Q: What is the target?

A: An Asp23/Gls24 family envelope stress response protein from a Chloroflexota bacterium, possibly just one domain of it. The binder is a nanobody, numbered sequentially along its chain.

Target: MSEQLGTVTVAPDVIREIVRQTARAIPGVARMDTFQSPRVNRLLTARAATGIALDLDADLATIDLFIIAEPDAPMLSLGQTLQREIQRAVEDGLGMSVKQINVHIEDVADRFATTPE

Starting binder: QVKLEESGGGLVQAGGSLRLSCAASERLSNFALLAWFRQAPGAEREFVAVIIFSGGNTYYADSVKGRFTISRDNAKVTVYLQMNNLKREDTAVYFCAVLRKKGGLSSGPRKTYWGQGTQVTVSS

Folding the sequences together gives this model.
Amino acid sequence: MSEQLGTVTVAPDVIREIVRQTARAIPGVARMDTFQSPRVNRLLTARAATGIALDLDADLATIDLFIIAEPDAPMLSLGQTLQREIQRAVEDGLGMSVKQINVHIEDVADRFATTPE
Amino acid sequence: QVKLEESGGGLVQAGGSLRLSCAASERLSNFALLAWFRQAPGAEREFVAVIIFSGGNTYYADSVKGRFTISRDNAKVTVYLQMNNLKREDTAVYFCAVLRKKGGLSSGPRKTYWGQGTQVTVSS
Repeated sequence: MSEQLGTVTVAPDVIREIVRQTARAIPGVARMDTFQSPRVNRLLTARAATGIALDLDADLATIDLFIIAEPDAPMLSLGQTLQREIQRAVEDGLGMSVKQINVHIEDVADRFATTPE
Repeated sequence: QVKLEESGGGLVQAGGSLRLSCAASERLSNFALLAWFRQAPGAEREFVAVIIFSGGNTYYADSVKGRFTISRDNAKVTVYLQMNNLKREDTAVYFCAVLRKKGGLSSGPRKTYWGQGTQVTVSS
């Protein structure tokens, strides 16, 4: 329950939610890529629940974003837009520093919503 | 140093409403954000809502979007969580937390401060 109390600590859940809401608002993002994995190691399930993995190092956030793109999205510019807007949301809104934002376009949505096997 | 006091919890029927308050011991302008979290028995703490004081942007967990509204009153040094159309799954202890604002030149450490929690119980 306790958050790490330190000199530069923001609750990871707040960061993940801001990133998720920012990403979902960007044209070209169909949905977050939430991935279920075996339950043996629950410490690795943050990505599975939200589509976002965070690595927080005192002053810096590294953010991995996993998304499903719309079929007509221009993939390079979608990735660049996501990086720019998420950096703004985290730095301007939360006052954190961002080391890196990695955008992983895991799949492309179909007009008839295909679930990957 | 920063103290937060939650209030407004209680027992409410499903479909009802409650308003939670988080009163801070310092001006709200000293904080970058105030967030509400909740923890049900046997569950991990989960994010509910946040207000970013610069610009006033608000964010909500999907499970509460459209039903909960976060707002502030600077004069009373208080942030509110209005909870409407409550459901049994909203039963939890609700905590507020603040993040102290970074200095103007990014000087000094930032810290997170938590309240003690207030119980919300939704009965059918």

Q: Where does the nanobody sit?

A: On a largely helical surface that includes the target's V10, V14, I18, Q21 and L94, bordered by loop residues such as V8, T9, D59 and G95. All structures and outcomes here are model predictions, not experimental results. Each variant is compared with the baseline, the best design so far.

Q: R110K with T112H, both in CDR3: keep or toss, binding-wise?

A: Either; predicted binding is about the same, so the baseline stays. K110 loses the arginine's hydrogen bond to the backbone of target G95. H112 gains one to the backbone of target V8 and rests against T9 and V10, which threonine only grazes. The pose shifts, and binder F37 leaves target V14. Gains and losses may cancel.

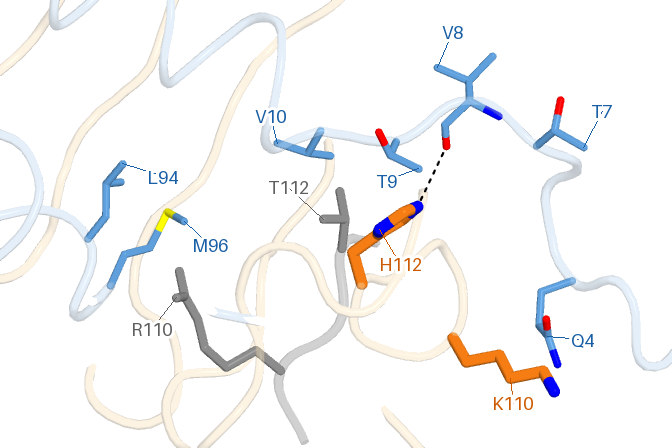
R110K and T112H near target V8, T9, V10, L94 and M96, with old side chains gray, new ones orange and target residues blue. The close-ups each come from a single predicted structure, whose polar contacts are dashed; some don't hold up in repeat predictions, and the text doesn't count them.

Q: I need a binder at least as good as the baseline. Does T112D alone clear that bar?

A: Yes, it is predicted to surpass it, and becomes the baseline. With a shift in pose, D112 settles against target T9 and V10 and hydrogen-bonds to the V10 backbone. A short carboxylate is well suited to accepting a bond from an exposed backbone NH, which may anchor CDR3 here.

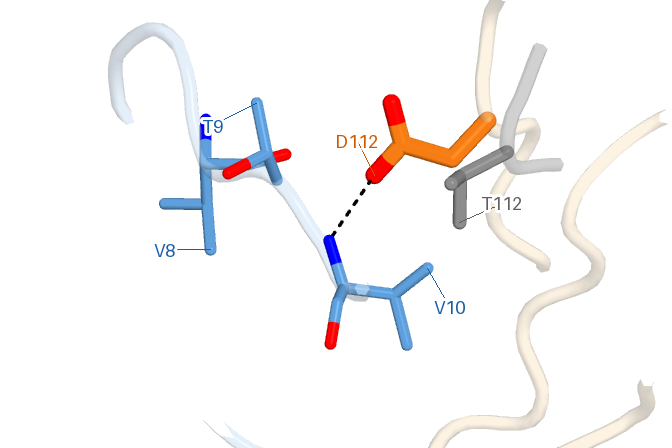
T112D beside target V8, T9 and V10.

Q: Does I52L in CDR2, with G108R in CDR3, weaken or strengthen the association?

A: It strengthens the modelled association, and both substitutions carry forward. I52 lies against target G93 alone, whereas leucine, branching farther from the backbone, also reaches the hydrophobic I18 and L94. R108 brushes target A58, where glycine has no stable contact, and binder P109 now leans on A58 too. Either substitution could contribute.

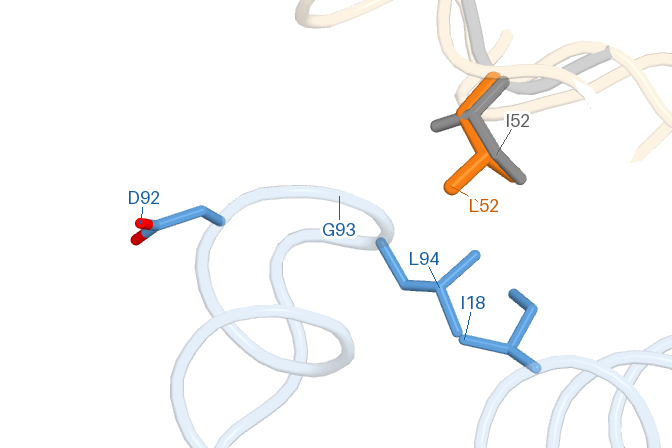
I52L among target I18, D92, G93 and L94.

Q: Does L52F weaken the interaction?

A: Yes, the predicted interaction is far weaker. Phenylalanine keeps leucine's contacts and adds target V14, but binder L33 loses V14 and P109 loses target A58. The ring probably crowds its neighbours, and a new salt bridge from binder K102 to target D59 does not compensate.

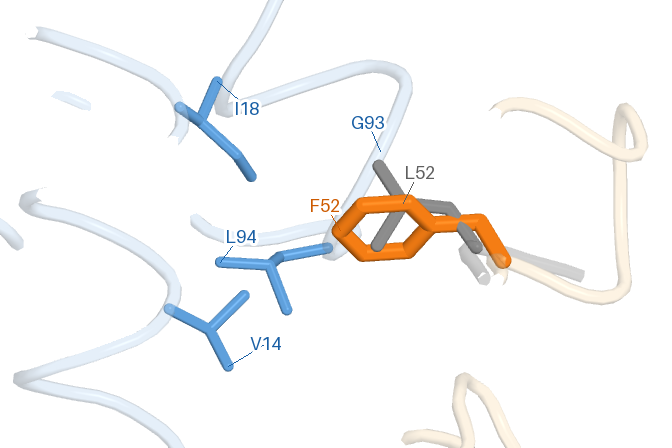
L52F among target V14, I18, G93 and L94.

Q: Choose one label for S54Y in CDR2 with R110A: beneficial, detrimental or neutral.

A: Detrimental, as predicted. In the baseline, R110 lies against target D59, forms a salt bridge with it and hydrogen-bonds to the L94 backbone. Alanine does none of this. Y54 only skims target D92, where serine skims D92 and G93. Other contacts come and go, and the arginine's loss is a likely cause, though the pairing cannot isolate it.

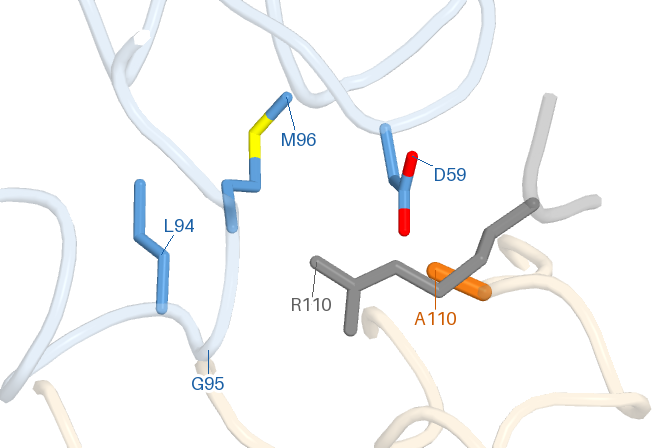
R110A near target D59, L94, G95 and M96.

Q: R110V by itself: keep or toss?

A: Toss; predicted binding worsens. Valine is short and uncharged, and makes no lasting contact with the target. Binder K102 picks up a salt bridge to target D59, but that apparently cannot replace an arginine engaging both the acid and the nearby backbone.

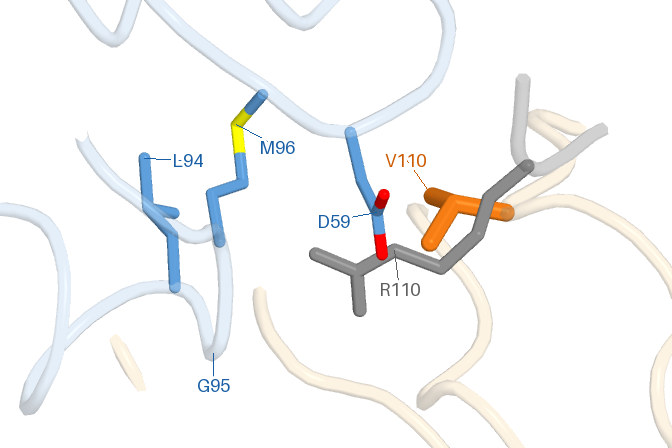
R110V near target D59, L94, G95 and M96.

Q: Does A35Y, in CDR1, at least match the baseline?

A: No, it is predicted to fall far short. The small A35 lightly touches target V10 and V14, and with tyrosine the binder has no reliable placement. There are no new contacts to interpret, but the ring plausibly needs more room than this spot offers.

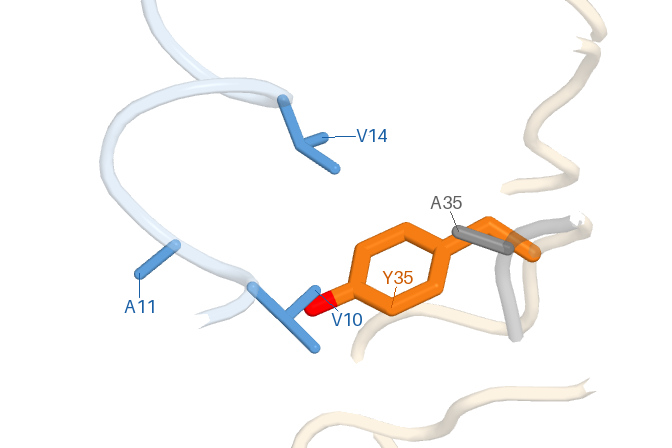
A35Y laid onto the earlier design's pose, near target V10, A11 and V14.

Q: Does Y59W, in the binder's CDR2, weaken or strengthen the association?

A: It weakens the computed association greatly. Tryptophan covers target I18 and Q21 just as tyrosine does. Elsewhere, binder D62 loses its salt bridge to target R24 and P109 leaves target A58, while binder K102 pairs with target D59. The larger ring may disturb the fit, although its own contacts do not explain the drop.

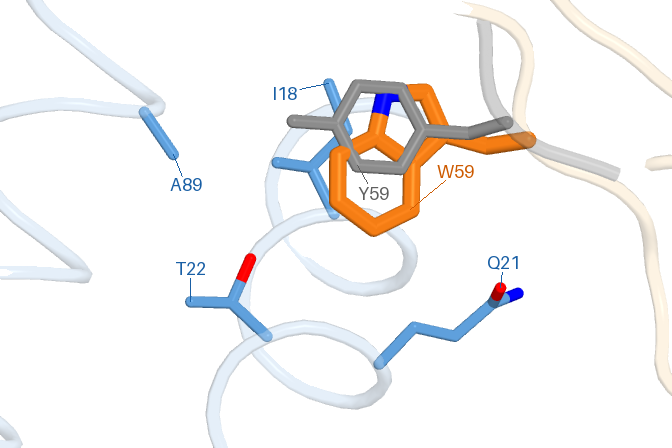
Y59W beside target I18, Q21, T22 and A89.

Q: Does R110M weaken the interaction?

A: Yes, according to the prediction. Methionine is long and flexible, but merely grazes target L94 and M96, with no salt bridge or backbone hydrogen bond. Binder W114 also loses its bond to the backbone of target V8. Together with valine, this suggests that a hydrocarbon-rich side chain cannot replace arginine's charged tip.

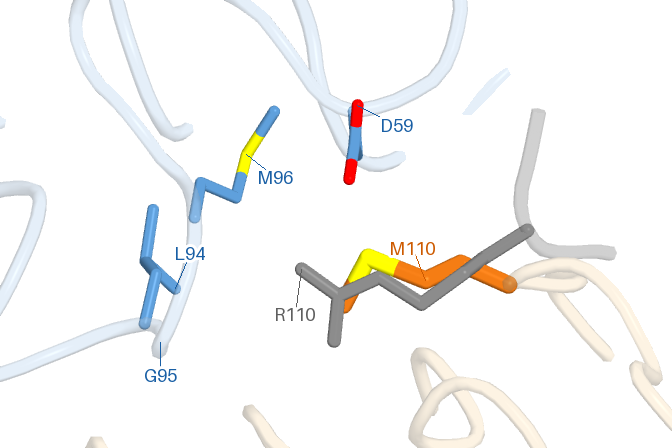
R110M near target D59, L94, G95 and M96.

Q: Is D112Y beneficial, detrimental or neutral?

A: Strongly detrimental in the prediction. Aspartate fits against target T9 and V10 and bonds to the V10 backbone, whereas the tyrosine variant yields no trustworthy pose. A long aromatic side chain probably cannot fit so close to the target's main chain.

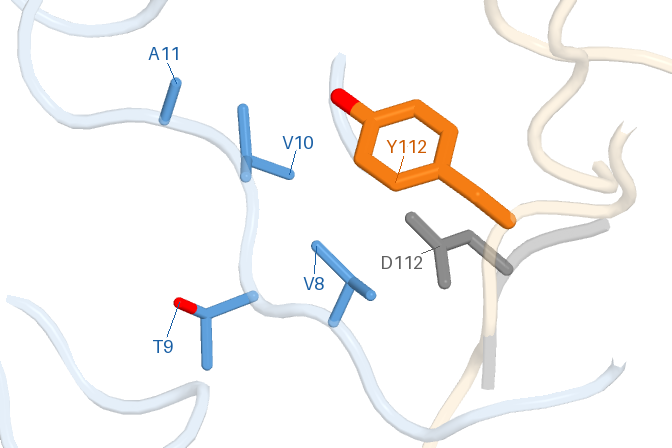
D112Y beside target V8, T9, V10 and A11.

Q: D112T, restoring the original residue: keep or toss?

A: Toss; modelled binding worsens. Threonine now manages both the backbone hydrogen bond and the contact with target V10, but loses T9, while binder L33 gains target L94. Having that bond is evidently not enough. Aspartate's charge or shape may make the better fit.

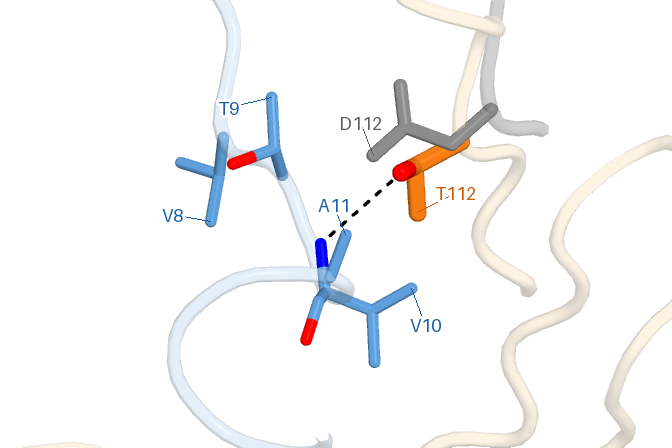
D112T beside target V8, T9, V10 and A11.

Q: Does L33A in CDR1, with L52I, clear the bar set by the baseline?

A: No, its predicted binding falls short. L33 rests on target V14, while alanine only brushes L94. I52 keeps target I18 and G93 but gives up L94. Binder V50 also loses target V14, and P109 loses A58. Thinner coverage of the hydrophobic patch is a reasonable explanation, but the two effects cannot be separated.

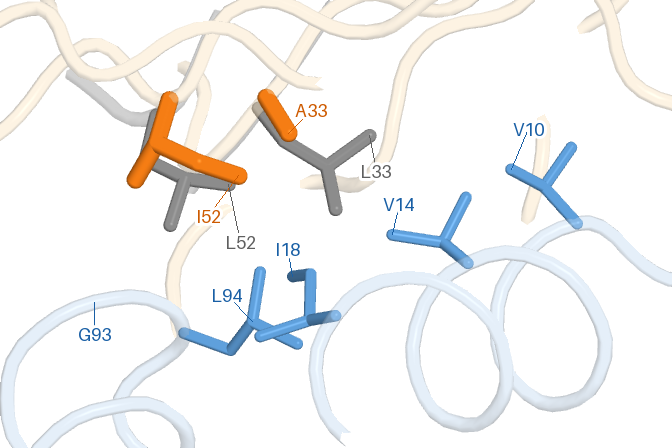
L33A and L52I near target V10, V14, I18, G93 and L94.

Q: Does Y59F with D112E weaken or strengthen the association?

A: It is predicted to weaken it. F59 still covers target I18 and Q21, and E112 retains T9, V10 and the backbone bond. Binder W114 slips off target V8, while a few other contacts form. These changes give no clear explanation; the missing hydroxyl, the longer acid or both could be responsible.

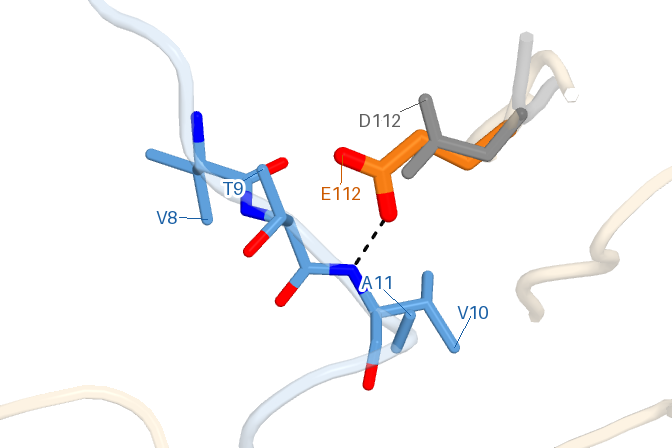
D112E beside target V8, T9, V10 and A11.

Q: Does S54R with G55N, both in CDR2, weaken the interaction?

A: No, the predicted interaction tightens, and this variant becomes the baseline. Where serine only skims the target, R54 hydrogen-bonds to the backbone of D92 and lies along G93 and G95. Glycines leave the main chain accessible, which may suit a long hydrogen-bond donor. N55 adds light contact with target D92 and G93. Binder L99 gains target V10, though W114 loses its bond to V8. The credit belongs to the pair.

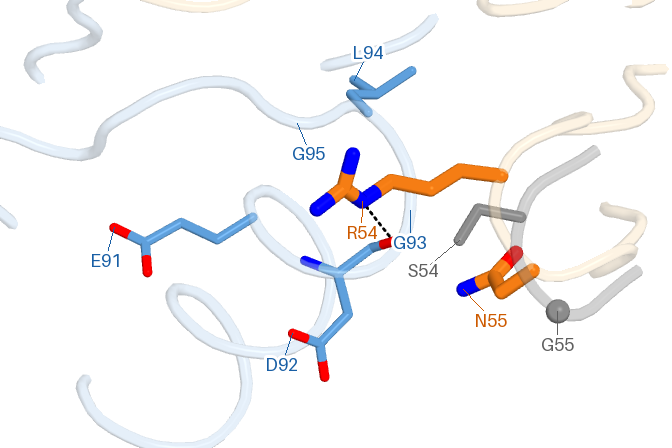
S54R and G55N beside target E91, D92, G93, L94 and G95.

Q: Which label fits A97Q with S106N, both in CDR3?

A: Detrimental, by prediction. A97 sits against target V10, but the larger, polar glutamine only grazes A11 and V14. Position 106 has no stable contact with either residue. The pose shifts, binder D112 loses its bond to target V10, and R110 no longer lies against target D59. Crowding at 97 is plausible, though not isolated.

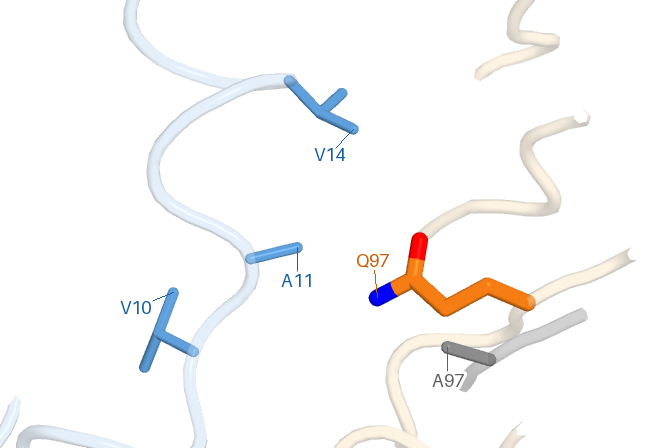
A97Q near target V10, A11 and V14.

Q: G103L, in CDR3: keep or toss?

A: Either; predicted binding is essentially unchanged, and the baseline stays. Neither glycine nor leucine holds a contact with the target, so the added hydrophobic surface seems to go unused. Binder L33 gains target V10 without evident benefit.

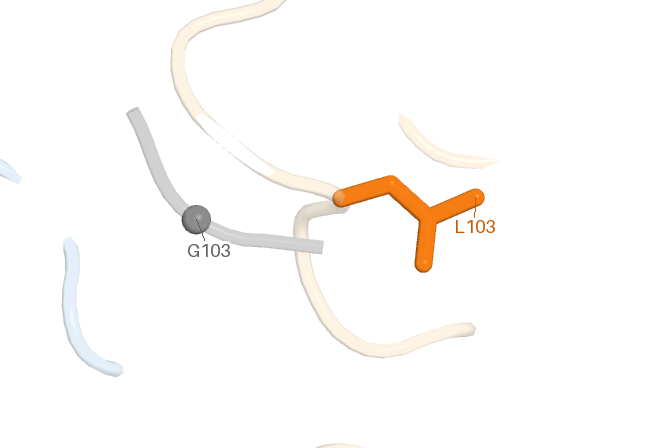
G103L, with the old binder laid onto the new pose and no target residue close enough to draw.

Q: Which design is best overall?

A: The one carrying I52L, S54R, G55N, G108R and T112D. It is predicted to bind far better than the starting nanobody, with a confidently modelled interface.

Final binder: QVKLEESGGGLVQAGGSLRLSCAASERLSNFALLAWFRQAPGAEREFVAVILFRNGNTYYADSVKGRFTISRDNAKVTVYLQMNNLKREDTAVYFCAVLRKKGGLSSRPRKDYWGQGTQVTVSS

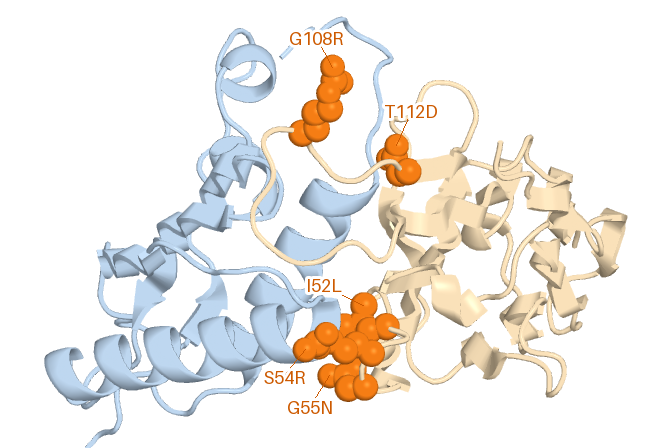
The final complex, with the target pale blue, the binder pale orange and side chains that differ from the start as orange spheres.

Q: What does this target want from a binder?

A: The predictions favor a close hydrophobic fit with polar anchors around it. Binder L33, F37, V50, L52, A97, L99 and W114 cover the target's V8, V10, V14 and I18. Binder Y59 rests on target I18 and Q21, while D62 pairs with target R24.

Among the anchors, they favor aspartate at binder 112 for the target's V10 backbone, and arginine at 110 for target D59 and the L94 and G95 backbone. Arginine at 54, alongside N55, suits the target's D92 to G95 stretch.

They favor keeping 35 small, probably 97 as well, with leucine at 52 and tyrosine at 59. The substitutions to avoid are hydrophobic replacements for R110 and added aromatic bulk: tyrosine at 35 or 112, phenylalanine at 52 and tryptophan at 59 bring the largest predicted losses.